# Designing an antibody against an EthD domain-containing protein

The target is an EthD domain-containing protein from Sphingopyxis macrogoltabida, and the binder is an antibody Fv with a heavy and a light chain. Residues are numbered sequentially along each chain.

Target sequence: MPNERGTVVIVSKLIVLSNPVEGKEDEFNKWYDQQHVPDIMRVPGVVGAQRFRGGAGTKSGVGSFRYLAIFDIESPEPGLVVDEIMRRSGTDEMPRSDAISSTRFAMLYEPIGNRLEKA

Starting design: VH: EVQLQQSGAELVRPGSSVKISCKGSGYTFTYYYINWVKQRPGQGLEWIGQIDSLYDIINYNGKFKGKATLTADKSSSTAYMQLSSLTSEDSAVYFCASIRYQFYIIESFWGQGTSVTVSS VL: DIVLTQSPASLTVSLGQRATISCRASESVDDYGMTFLHWYQQKPGQPPKLLIYRASNLASGIPARFSGSGSRTDFTLTINPVEADDVATYYCQQDLGYPFTFGGGTKLEIK

Folding the sequences together gives this model.
Amino acid sequence: MPNERGTVVIVSKLIVLSNPVEGKEDEFNKWYDQQHVPDIMRVPGVVGAQRFRGGAGTKSGVGSFRYLAIFDIESPEPGLVVDEIMRRSGTDEMPRSDAISSTRFAMLYEPIGNRLEKA
Amino acid sequence: EVQLQQSGAELVRPGSSVKISCKGSGYTFTYYYINWVKQRPGQGLEWIGQIDSLYDIINYNGKFKGKATLTADKSSSTAYMQLSSLTSEDSAVYFCASIRYQFYIIESFWGQGTSVTVSS
Amino acid sequence: DIVLTQSPASLTVSLGQRATISCRASESVDDYGMTFLHWYQQKPGQPPKLLIYRASNLASGIPARFSGSGSRTDFTLTINPVEADDVATYYCQQDLGYPFTFGGGTKLEIK
Repeated sequence: MPNERGTVVIVSKLIVLSNPVEGKEDEFNKWYDQQHVPDIMRVPGVVGAQRFRGGAGTKSGVGSFRYLAIFDIESPEPGLVVDEIMRRSGTDEMPRSDAISSTRFAMLYEPIGNRLEKA
Repeated sequence: EVQLQQSGAELVRPGSSVKISCKGSGYTFTYYYINWVKQRPGQGLEWIGQIDSLYDIINYNGKFKGKATLTADKSSSTAYMQLSSLTSEDSAVYFCASIRYQFYIIESFWGQGTSVTVSS
Repeated sequence: DIVLTQSPASLTVSLGQRATISCRASESVDDYGMTFLHWYQQKPGQPPKLLIYRASNLASGIPARFSGSGSRTDFTLTINPVEADDVATYYCQQDLGYPFTFGGGTKLEIK
């Protein structure tokens, strides 16, 4: 929704695809939910986060990733926000878990249209 | 054009402080990290820290925590580094660099360097 | 800290020949499907200048005779053919982890 009458707030999306280490899925999800997401939400410019798990019907070309996280970024320069997230990763401000596989992928997307909602 | 202009050479006594300025022009200053790098005579490069003036985020190399203090004034597009309690080990050329990491493409602009000489 | 070890420390080549400079990281500098290893050139009395970013991407305004390769821990800067203007010290640098670190440098000389 617009901020302060007619001002459109533009929110970029950081997409992170990841896997747990085999046998550590519960530990991975606990760390992600209780530690990692909160740490990312403390980065200036991050305004939202939501996690997803791959469903049976999502056998796409990226079927090697079981988990998706989408982070909402509100910034005139979203690249700075993403860069700060990546630089904090593995520090005391954003501890990394042994339960996350090293095979992970991230991509930044910017909106090219308005959010549409069904009446 | 794009330019980072650093303040002039400093000759200072041990135990004193010095403040180096780094003024950007020709680009959007707040979209770049300002990084500071030390180079002793005839030696390599050492990262001191960086400051993001858009969100007021400062990251230090732990070796320089307490030695260097980074600030920025976005209204004047100027970054500052103060070095305190100077010793002969602080004699070096200090560079500032505007670096934009844009995730996929890296742009960098470097100042000409500021020579600091600490002599008794 | 991520330690970057360059070899050789100095290198002398003839004009028109290939120069190869190695950088080894003490731990992987890859994450998120990206490589956080960059190459800089520094001539005497000048600031560093970015040559290659993210292991293999040529920075703006850099001639194509410079190239980079490698991933994880082992990286190479190649200059082919070497020209007189290439006399400089070359540094690798990582920005995956704090503190950011530089290699010790490789001095390139002609003849």

Every structure and every binding result described here was computed by a model; nothing was measured in a laboratory.

## 1. Heavy Phe103 to Tyr

The first mutation sat in CDR-H3, the third heavy-chain loop. The model could not place the starting antibody on the target with any confidence, so the contacts of Phe103 were unknown. The variant was predicted to bind worse than the start, which remained the incumbent. Its own placement was equally uncertain. The mutation adds a polar hydroxyl to a greasy ring, which may have been unwelcome, but no contacts were available to test that.

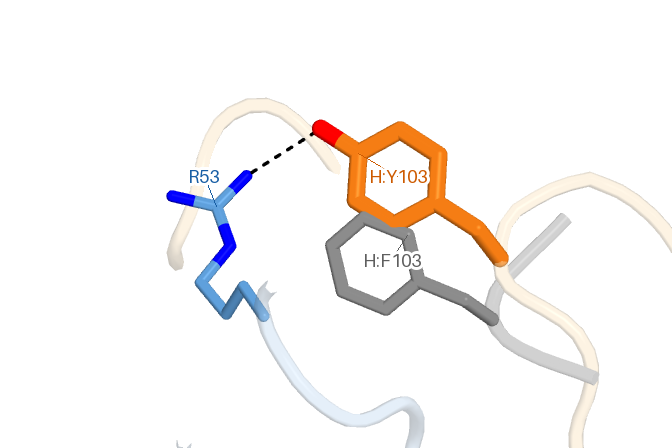
Close-up of heavy Phe103 to Tyr, with target residue Arg53 drawn; the old side chain is gray, the new one orange and the target blue. These views use one predicted model apiece and draw its polar contacts as dashes; the text counts only contacts that most of the models share.

## 2. Heavy Tyr55 to Phe

This mutation, in CDR-H2, was the reverse kind: it removed a hydroxyl and kept the ring. What Tyr55 touched in the incumbent was not reliably known. The change was predicted to impair binding, and the starting design stayed in place. The new Phe55 had no trustworthy contacts either. The lost hydroxyl, which can hydrogen-bond, is the only chemical difference and so the likely cause, though its partner could not be identified.

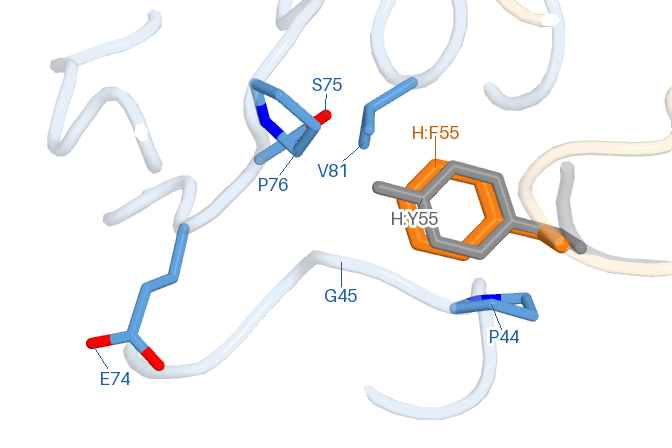
Close-up of heavy Tyr55 to Phe, with target residues Pro44, Gly45, Glu74, Ser75, Pro76 and Val81 drawn.

## 3. Heavy Leu54 to Pro

Next door in CDR-H2, Leu54 was replaced by proline. Again the incumbent offered no firm picture of what the leucine did. The variant came out behind in the prediction and was not carried forward. Pro54 could not be placed with confidence. Proline restricts the backbone and is less flexible than leucine, so a disturbed loop shape is a reasonable guess, not a demonstrated one.

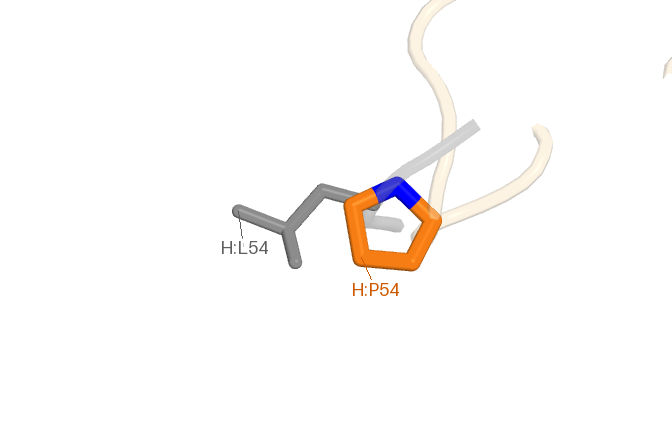
Close-up of heavy Leu54 to Pro; no target residue is close enough to be drawn.

## 4. Heavy Tyr33 to Phe, heavy Tyr101 to Phe and light Phe100 to Ile

Three mutations were made together, in CDR-H1, CDR-H3 and CDR-L3. None of the original residues had a dependable contact on the target. Together the mutations were predicted to destabilize the complex, and the start was kept. The new side chains could not be assigned contacts. The set removed two hydroxyls and one aromatic ring, any of which might have mattered; the combination cannot say which.

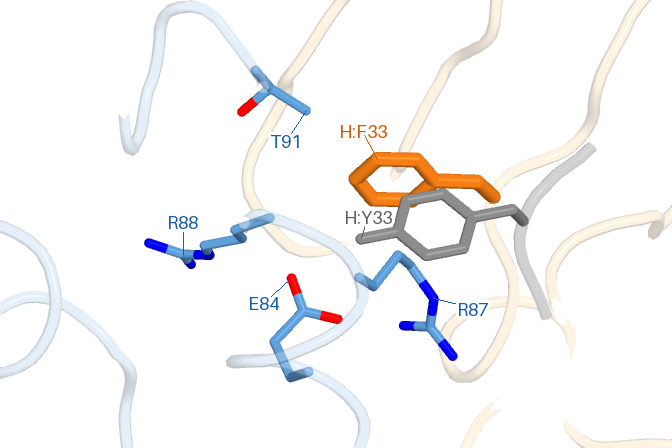
Close-up of heavy Tyr33 to Phe, with target residues Glu84, Arg87, Arg88 and Thr91 drawn.

## 5. Light Asp95 to Thr and light Tyr98 to Glu

Both mutations fell in CDR-L3. One removed a negative charge and the other introduced one three residues away. The roles of Asp95 and Tyr98 at the interface were still unresolved. The pair was predicted to be harmful, leaving the incumbent unchanged. With no reliable placement for Thr95 or Glu98, the relocated charge is a plausible culprit, but neither mutation can be blamed separately.

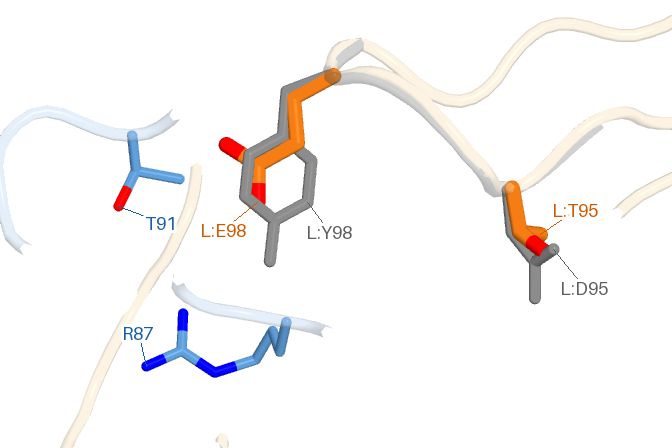
Close-up of light Tyr98 to Glu and light Asp95 to Thr, with target residues Arg87 and Thr91 drawn.

## 6. Heavy Tyr33 to Gln

Tyr33 in CDR-H1 was now changed alone, to a residue that is polar but not aromatic. Its contacts in the incumbent remained undefined. Binding was predicted to be worse, so the glutamine was dropped. Nothing firm could be read from its modelled surroundings. Glutamine can still hydrogen-bond but lacks the ring, which suggests that polarity alone is not enough at this position.

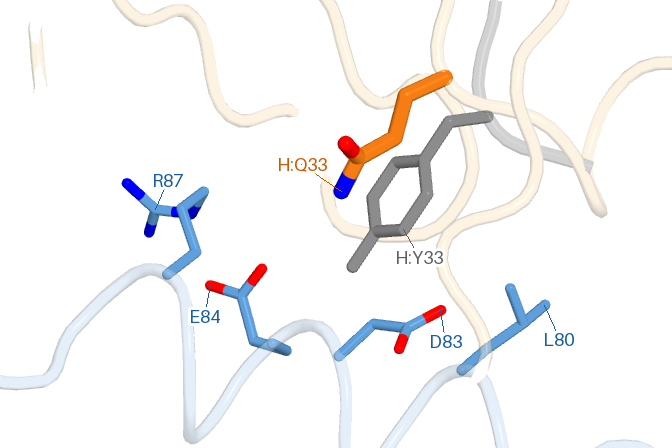
Close-up of heavy Tyr33 to Gln, with target residues Leu80, Asp83, Glu84 and Arg87 drawn.

## 7. Light Tyr98 to Trp

Here the CDR-L3 tyrosine became a larger aromatic residue. As before, there was no settled view of what Tyr98 touched. The variant lagged the incumbent in the prediction, and Tyr98 was retained. Trp98 had no dependable contacts of its own. Added bulk may have been hard to accommodate, but the model gave no contacts to confirm it.

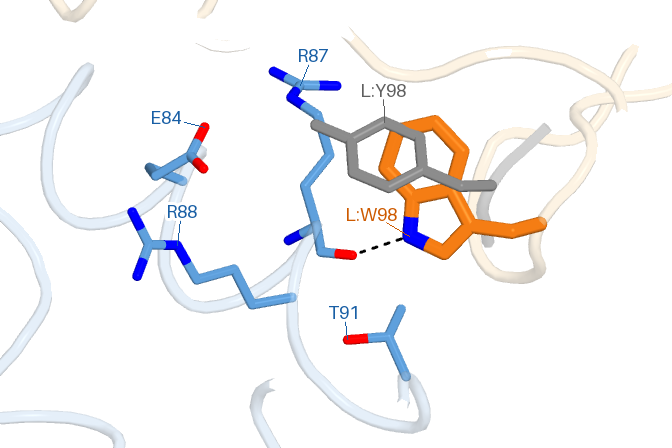
Close-up of light Tyr98 to Trp, with target residues Glu84, Arg87, Arg88 and Thr91 drawn.

## 8. Heavy Phe103 to His

CDR-H3 position 103 was revisited with histidine, a smaller and more polar ring. The incumbent's Phe103 still lacked a confident placement. This mutation was predicted to impair binding, and phenylalanine stayed. His103 was no better resolved. As with the earlier tyrosine, added polarity is the shared feature, hinting that this site prefers a purely greasy ring.

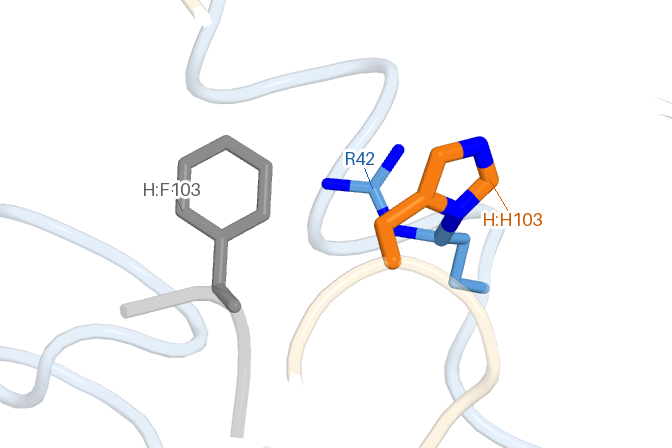
Close-up of heavy Phe103 to His, with target residue Arg42 drawn.

## 9. Light Tyr32 to Phe

Tyr32 lies in CDR-L1, the first light-chain loop, and this mutation removed only its hydroxyl. The tyrosine's contacts were not known with confidence. The phenylalanine variant was predicted to bind worse, so the start remained the incumbent. Phe32 could not be placed reliably. The hydroxyl presumably contributed something, but the model did not show what.

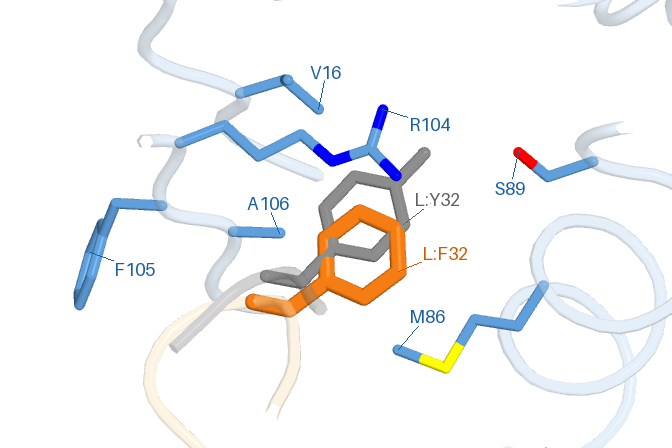
Close-up of light Tyr32 to Phe, with target residues Val16, Met86, Ser89, Arg104, Phe105 and Ala106 drawn.

## 10. Heavy Tyr55 to Ser and heavy Asn59 to His

Two CDR-H2 positions changed at once: a large aromatic residue became a small polar one, and an asparagine became a histidine. Neither original residue had an established contact. The double variant was predicted to be harmful and was set aside. Ser55 and His59 had no clear contacts. Serine keeps a hydroxyl but loses the ring, a likely cost, though the share owed to His59 is unknown.

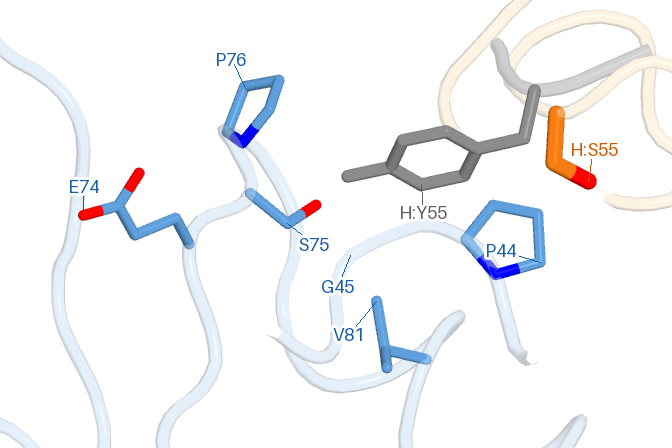
Close-up of heavy Tyr55 to Ser, with target residues Pro44, Gly45, Glu74, Ser75, Pro76 and Val81 drawn.

## 11. Heavy Tyr31 to Phe, heavy Asn59 to Lys and light Asp31 to Val

This variant spanned CDR-H1, CDR-H2 and CDR-L1. It removed a hydroxyl, added a positive charge and removed a negative one. The incumbent gave no reliable contacts for any of the three positions. The set came out behind in the prediction, and none of it was kept. The new residues were just as poorly defined. The shift in charge may have hurt, but the three effects cannot be separated.

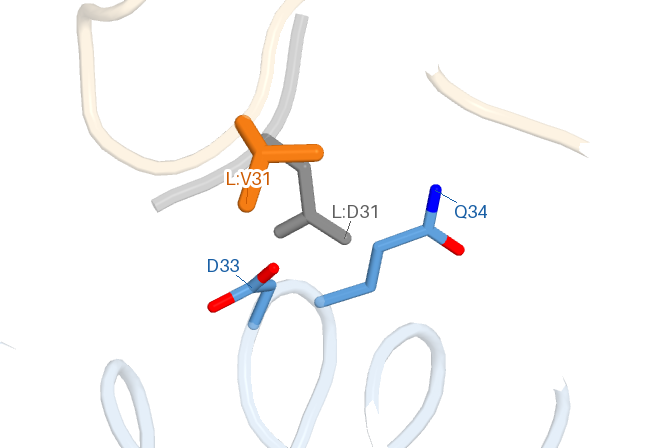
Close-up of light Asp31 to Val, with target residues Asp33 and Gln34 drawn.

## 12. Heavy Tyr104 to Phe and light Tyr32 to Asp

One mutation trimmed a hydroxyl in CDR-H3; the other replaced the CDR-L1 aromatic residue with a small acid. Both tyrosines had unknown roles in the incumbent. The pair was predicted to destabilize the complex, and the starting design was retained. No trustworthy contacts appeared for Phe104 or Asp32. Losing the ring at light 32 is the more drastic change, but its effect was not isolated.

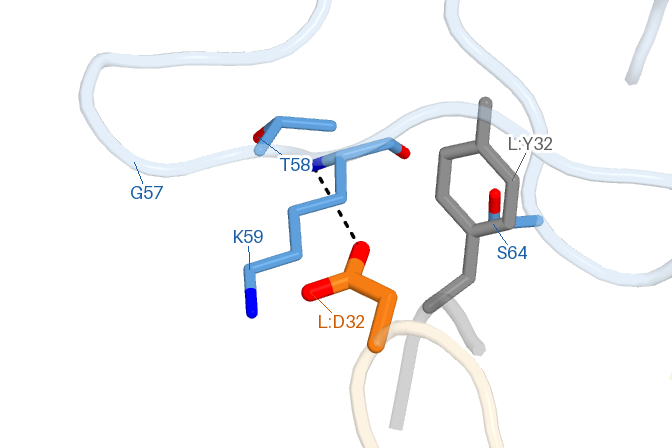
Close-up of light Tyr32 to Asp, with target residues Gly57, Thr58, Lys59 and Ser64 drawn.

## 13. Light Tyr32 to Trp

The same CDR-L1 position now received the largest aromatic side chain, as a single mutation. Tyr32's contacts in the incumbent were still undefined. The variant was predicted to improve binding by a wide margin and became the new incumbent. The model now placed the antibody with confidence: Trp32 lay against the target's Val16, Met86, Arg104 and Ala106, and its backbone hydrogen-bonded with that of Ala106. The broad ring probably suits this largely nonpolar patch.

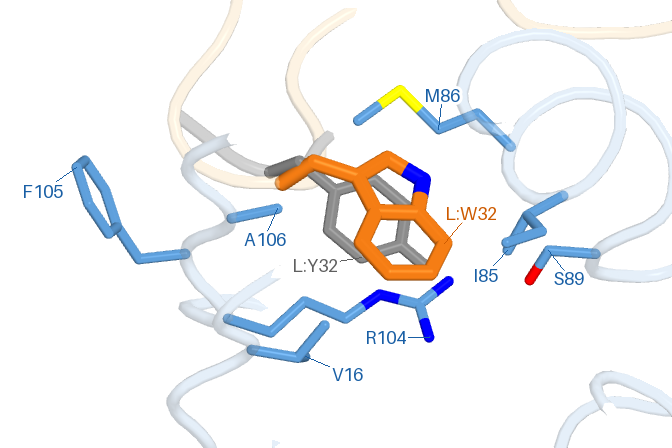
Close-up of light Tyr32 to Trp, with target residues Val16, Ile85, Met86, Ser89, Arg104, Phe105 and Ala106 drawn.

## 14. Heavy Tyr33 to Asp and heavy Phe103 to Trp

With light Trp32 in place, the old contacts could be read. In CDR-H1, the Tyr33 side chain hydrogen-bonded to the backbone of the target's Leu80 and rested on Leu80 and Asp83. In CDR-H3, Phe103 nestled against Val82, Ala106, Met107 and Leu108. The double variant was predicted to be far worse, so the incumbent stood. Confidence in the placement vanished, leaving no contacts for Asp33 or Trp103. An acid facing the target's Asp83 would probably be repelled, though Trp103 may share the blame.

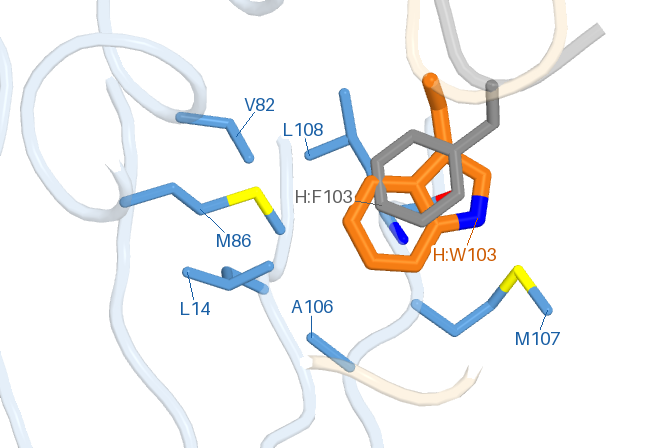
Close-up of heavy Phe103 to Trp, with target residues Leu14, Val82, Met86, Ala106, Met107 and Leu108 drawn.

## 15. Light Met34 to Leu and light Tyr98 to Arg

In the incumbent, CDR-L1 Met34 packed against the target's Met86, while CDR-L3 Tyr98 lay along Arg87. The paired mutations were predicted to stabilize the complex, and the variant became the incumbent, carrying light Trp32, Leu34 and Arg98. Leu34 kept the contact with Met86. Arg98 formed a salt bridge with Glu93, while light Asp95 lost its packing on Arg87. The new pairing of opposite charges is a likely benefit, but the two mutations were not tested apart.

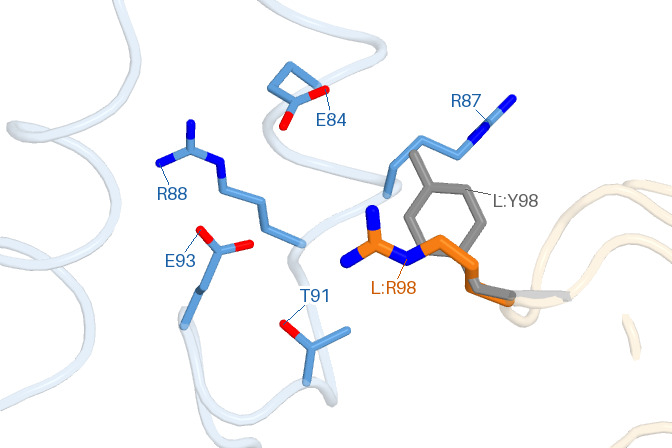
Close-up of light Tyr98 to Arg, with target residues Glu84, Arg87, Arg88, Thr91 and Glu93 drawn.

## 16. Light Phe36 to Leu and light Asp95 to Ser

CDR-L1 Phe36 packed on the target's Met86. In CDR-L3, Asp95 held Arg87 twice over, through a backbone hydrogen bond and a side-chain salt bridge. Changing both was predicted to impair binding severely, and the incumbent was kept. Leu36 made only marginal contact with Met86, and Ser95 had no lasting contact. Also gone were heavy Ile57's contact with Pro44, light Arg98's salt bridge with Glu93 and light Phe100's packing on Arg87. Serine cannot replace the lost charge, a probable part of the damage.

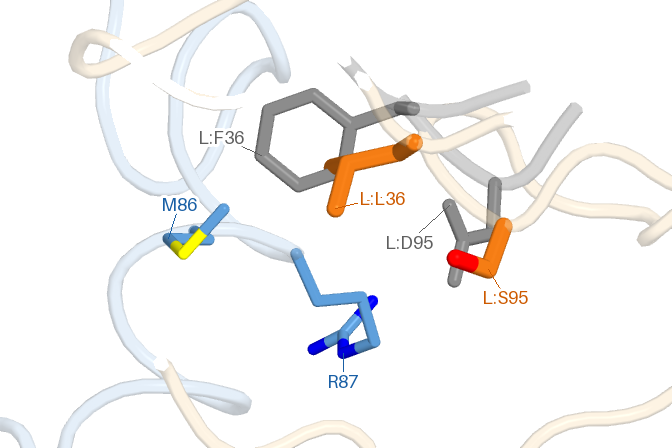
Close-up of light Phe36 to Leu and light Asp95 to Ser, with target residues Met86 and Arg87 drawn.

## 17. Heavy Tyr32 to Ala, light Asp30 to Ser and light Trp32 to Tyr

Heavy Tyr32, in CDR-H1, had only a glancing contact with the target's Leu80, and light Asp30, in CDR-L1, had none that lasted. Light Trp32 held the contacts described when it was introduced. The triple variant was predicted to bind better and became the incumbent. Heavy Ala32 and light Ser30 made no steady contact. Light Tyr32 kept all of the tryptophan's contacts and added Phe105. Elsewhere, heavy Tyr101 gained a backbone hydrogen bond to Glu77 and packing on Gly79 and Leu80, while heavy Tyr31 lost Glu77, and Asp52 and Leu54 lost Leu80. The richer Tyr101 contacts may explain the gain, but no single mutation can claim it.

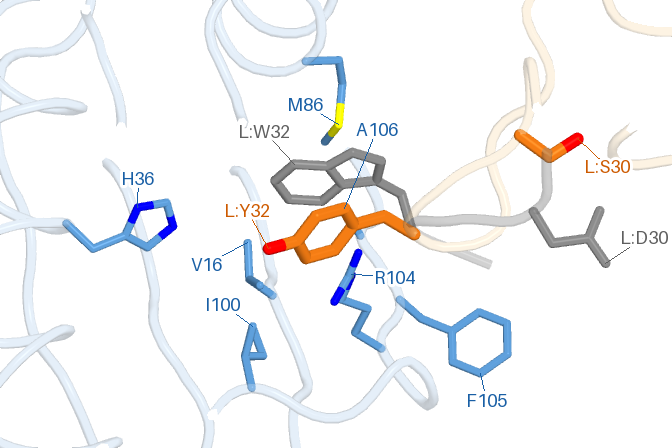
Close-up of light Trp32 to Tyr and light Asp30 to Ser, with target residues Val16, His36, Met86, Ile100, Arg104, Phe105 and Ala106 drawn.

## The best design

The last variant is the overall best, predicted to bind far better than the start. It differs by four mutations: heavy Tyr32 to Ala, and light Asp30 to Ser, Met34 to Leu and Tyr98 to Arg.

Final design: VH: EVQLQQSGAELVRPGSSVKISCKGSGYTFTYAYINWVKQRPGQGLEWIGQIDSLYDIINYNGKFKGKATLTADKSSSTAYMQLSSLTSEDSAVYFCASIRYQFYIIESFWGQGTSVTVSS VL: DIVLTQSPASLTVSLGQRATISCRASESVSDYGLTFLHWYQQKPGQPPKLLIYRASNLASGIPARFSGSGSRTDFTLTINPVEADDVATYYCQQDLGRPFTFGGGTKLEIK

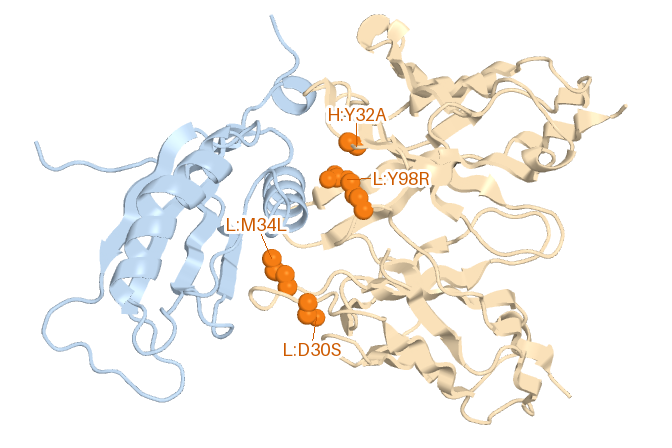
The whole final complex, with the target pale blue, the binder pale orange and the side chains that differ from the start shown as orange spheres.

## What this target wants from a binder

The predictions favor a light chain that covers the target's Met86 with nonpolar side chains and grips the charges around it. Light 32 wants a large aromatic residue. Tryptophan beat tyrosine in the starting design, yet tyrosine returned in a better combination, so the choice seems to depend on context; phenylalanine and, in a pair, aspartate fared worse. Leu34, Phe36 and Leu96 also pack on Met86.

At light 95, an acid suits Arg87; both replacements did worse, though always alongside another mutation. Arginine at light 98 pairs with Glu84 in the final model, despite sitting close to Arg87. Light Asp31 bridges Arg96 and Arg104, and Arg54 bridges Asp83.

On the heavy chain, the predictions favor tyrosine at 33, where it meets Leu80 and Glu84, and at 55, where it packs on Pro44. Tyr101 reaches Glu77, Gly79, Leu80 and Asp83, while Tyr31 and Leu54 lie on Pro76. Phenylalanine is the safest choice at 103, although its contacts are not among the final model's main ones.

What to avoid, on this evidence, is polar substitution at heavy 103, loss of the ring at heavy 33 or 55, and proline at heavy 54. Acids near Asp83 and Glu84 also look risky, as does removing the one that faces Arg87.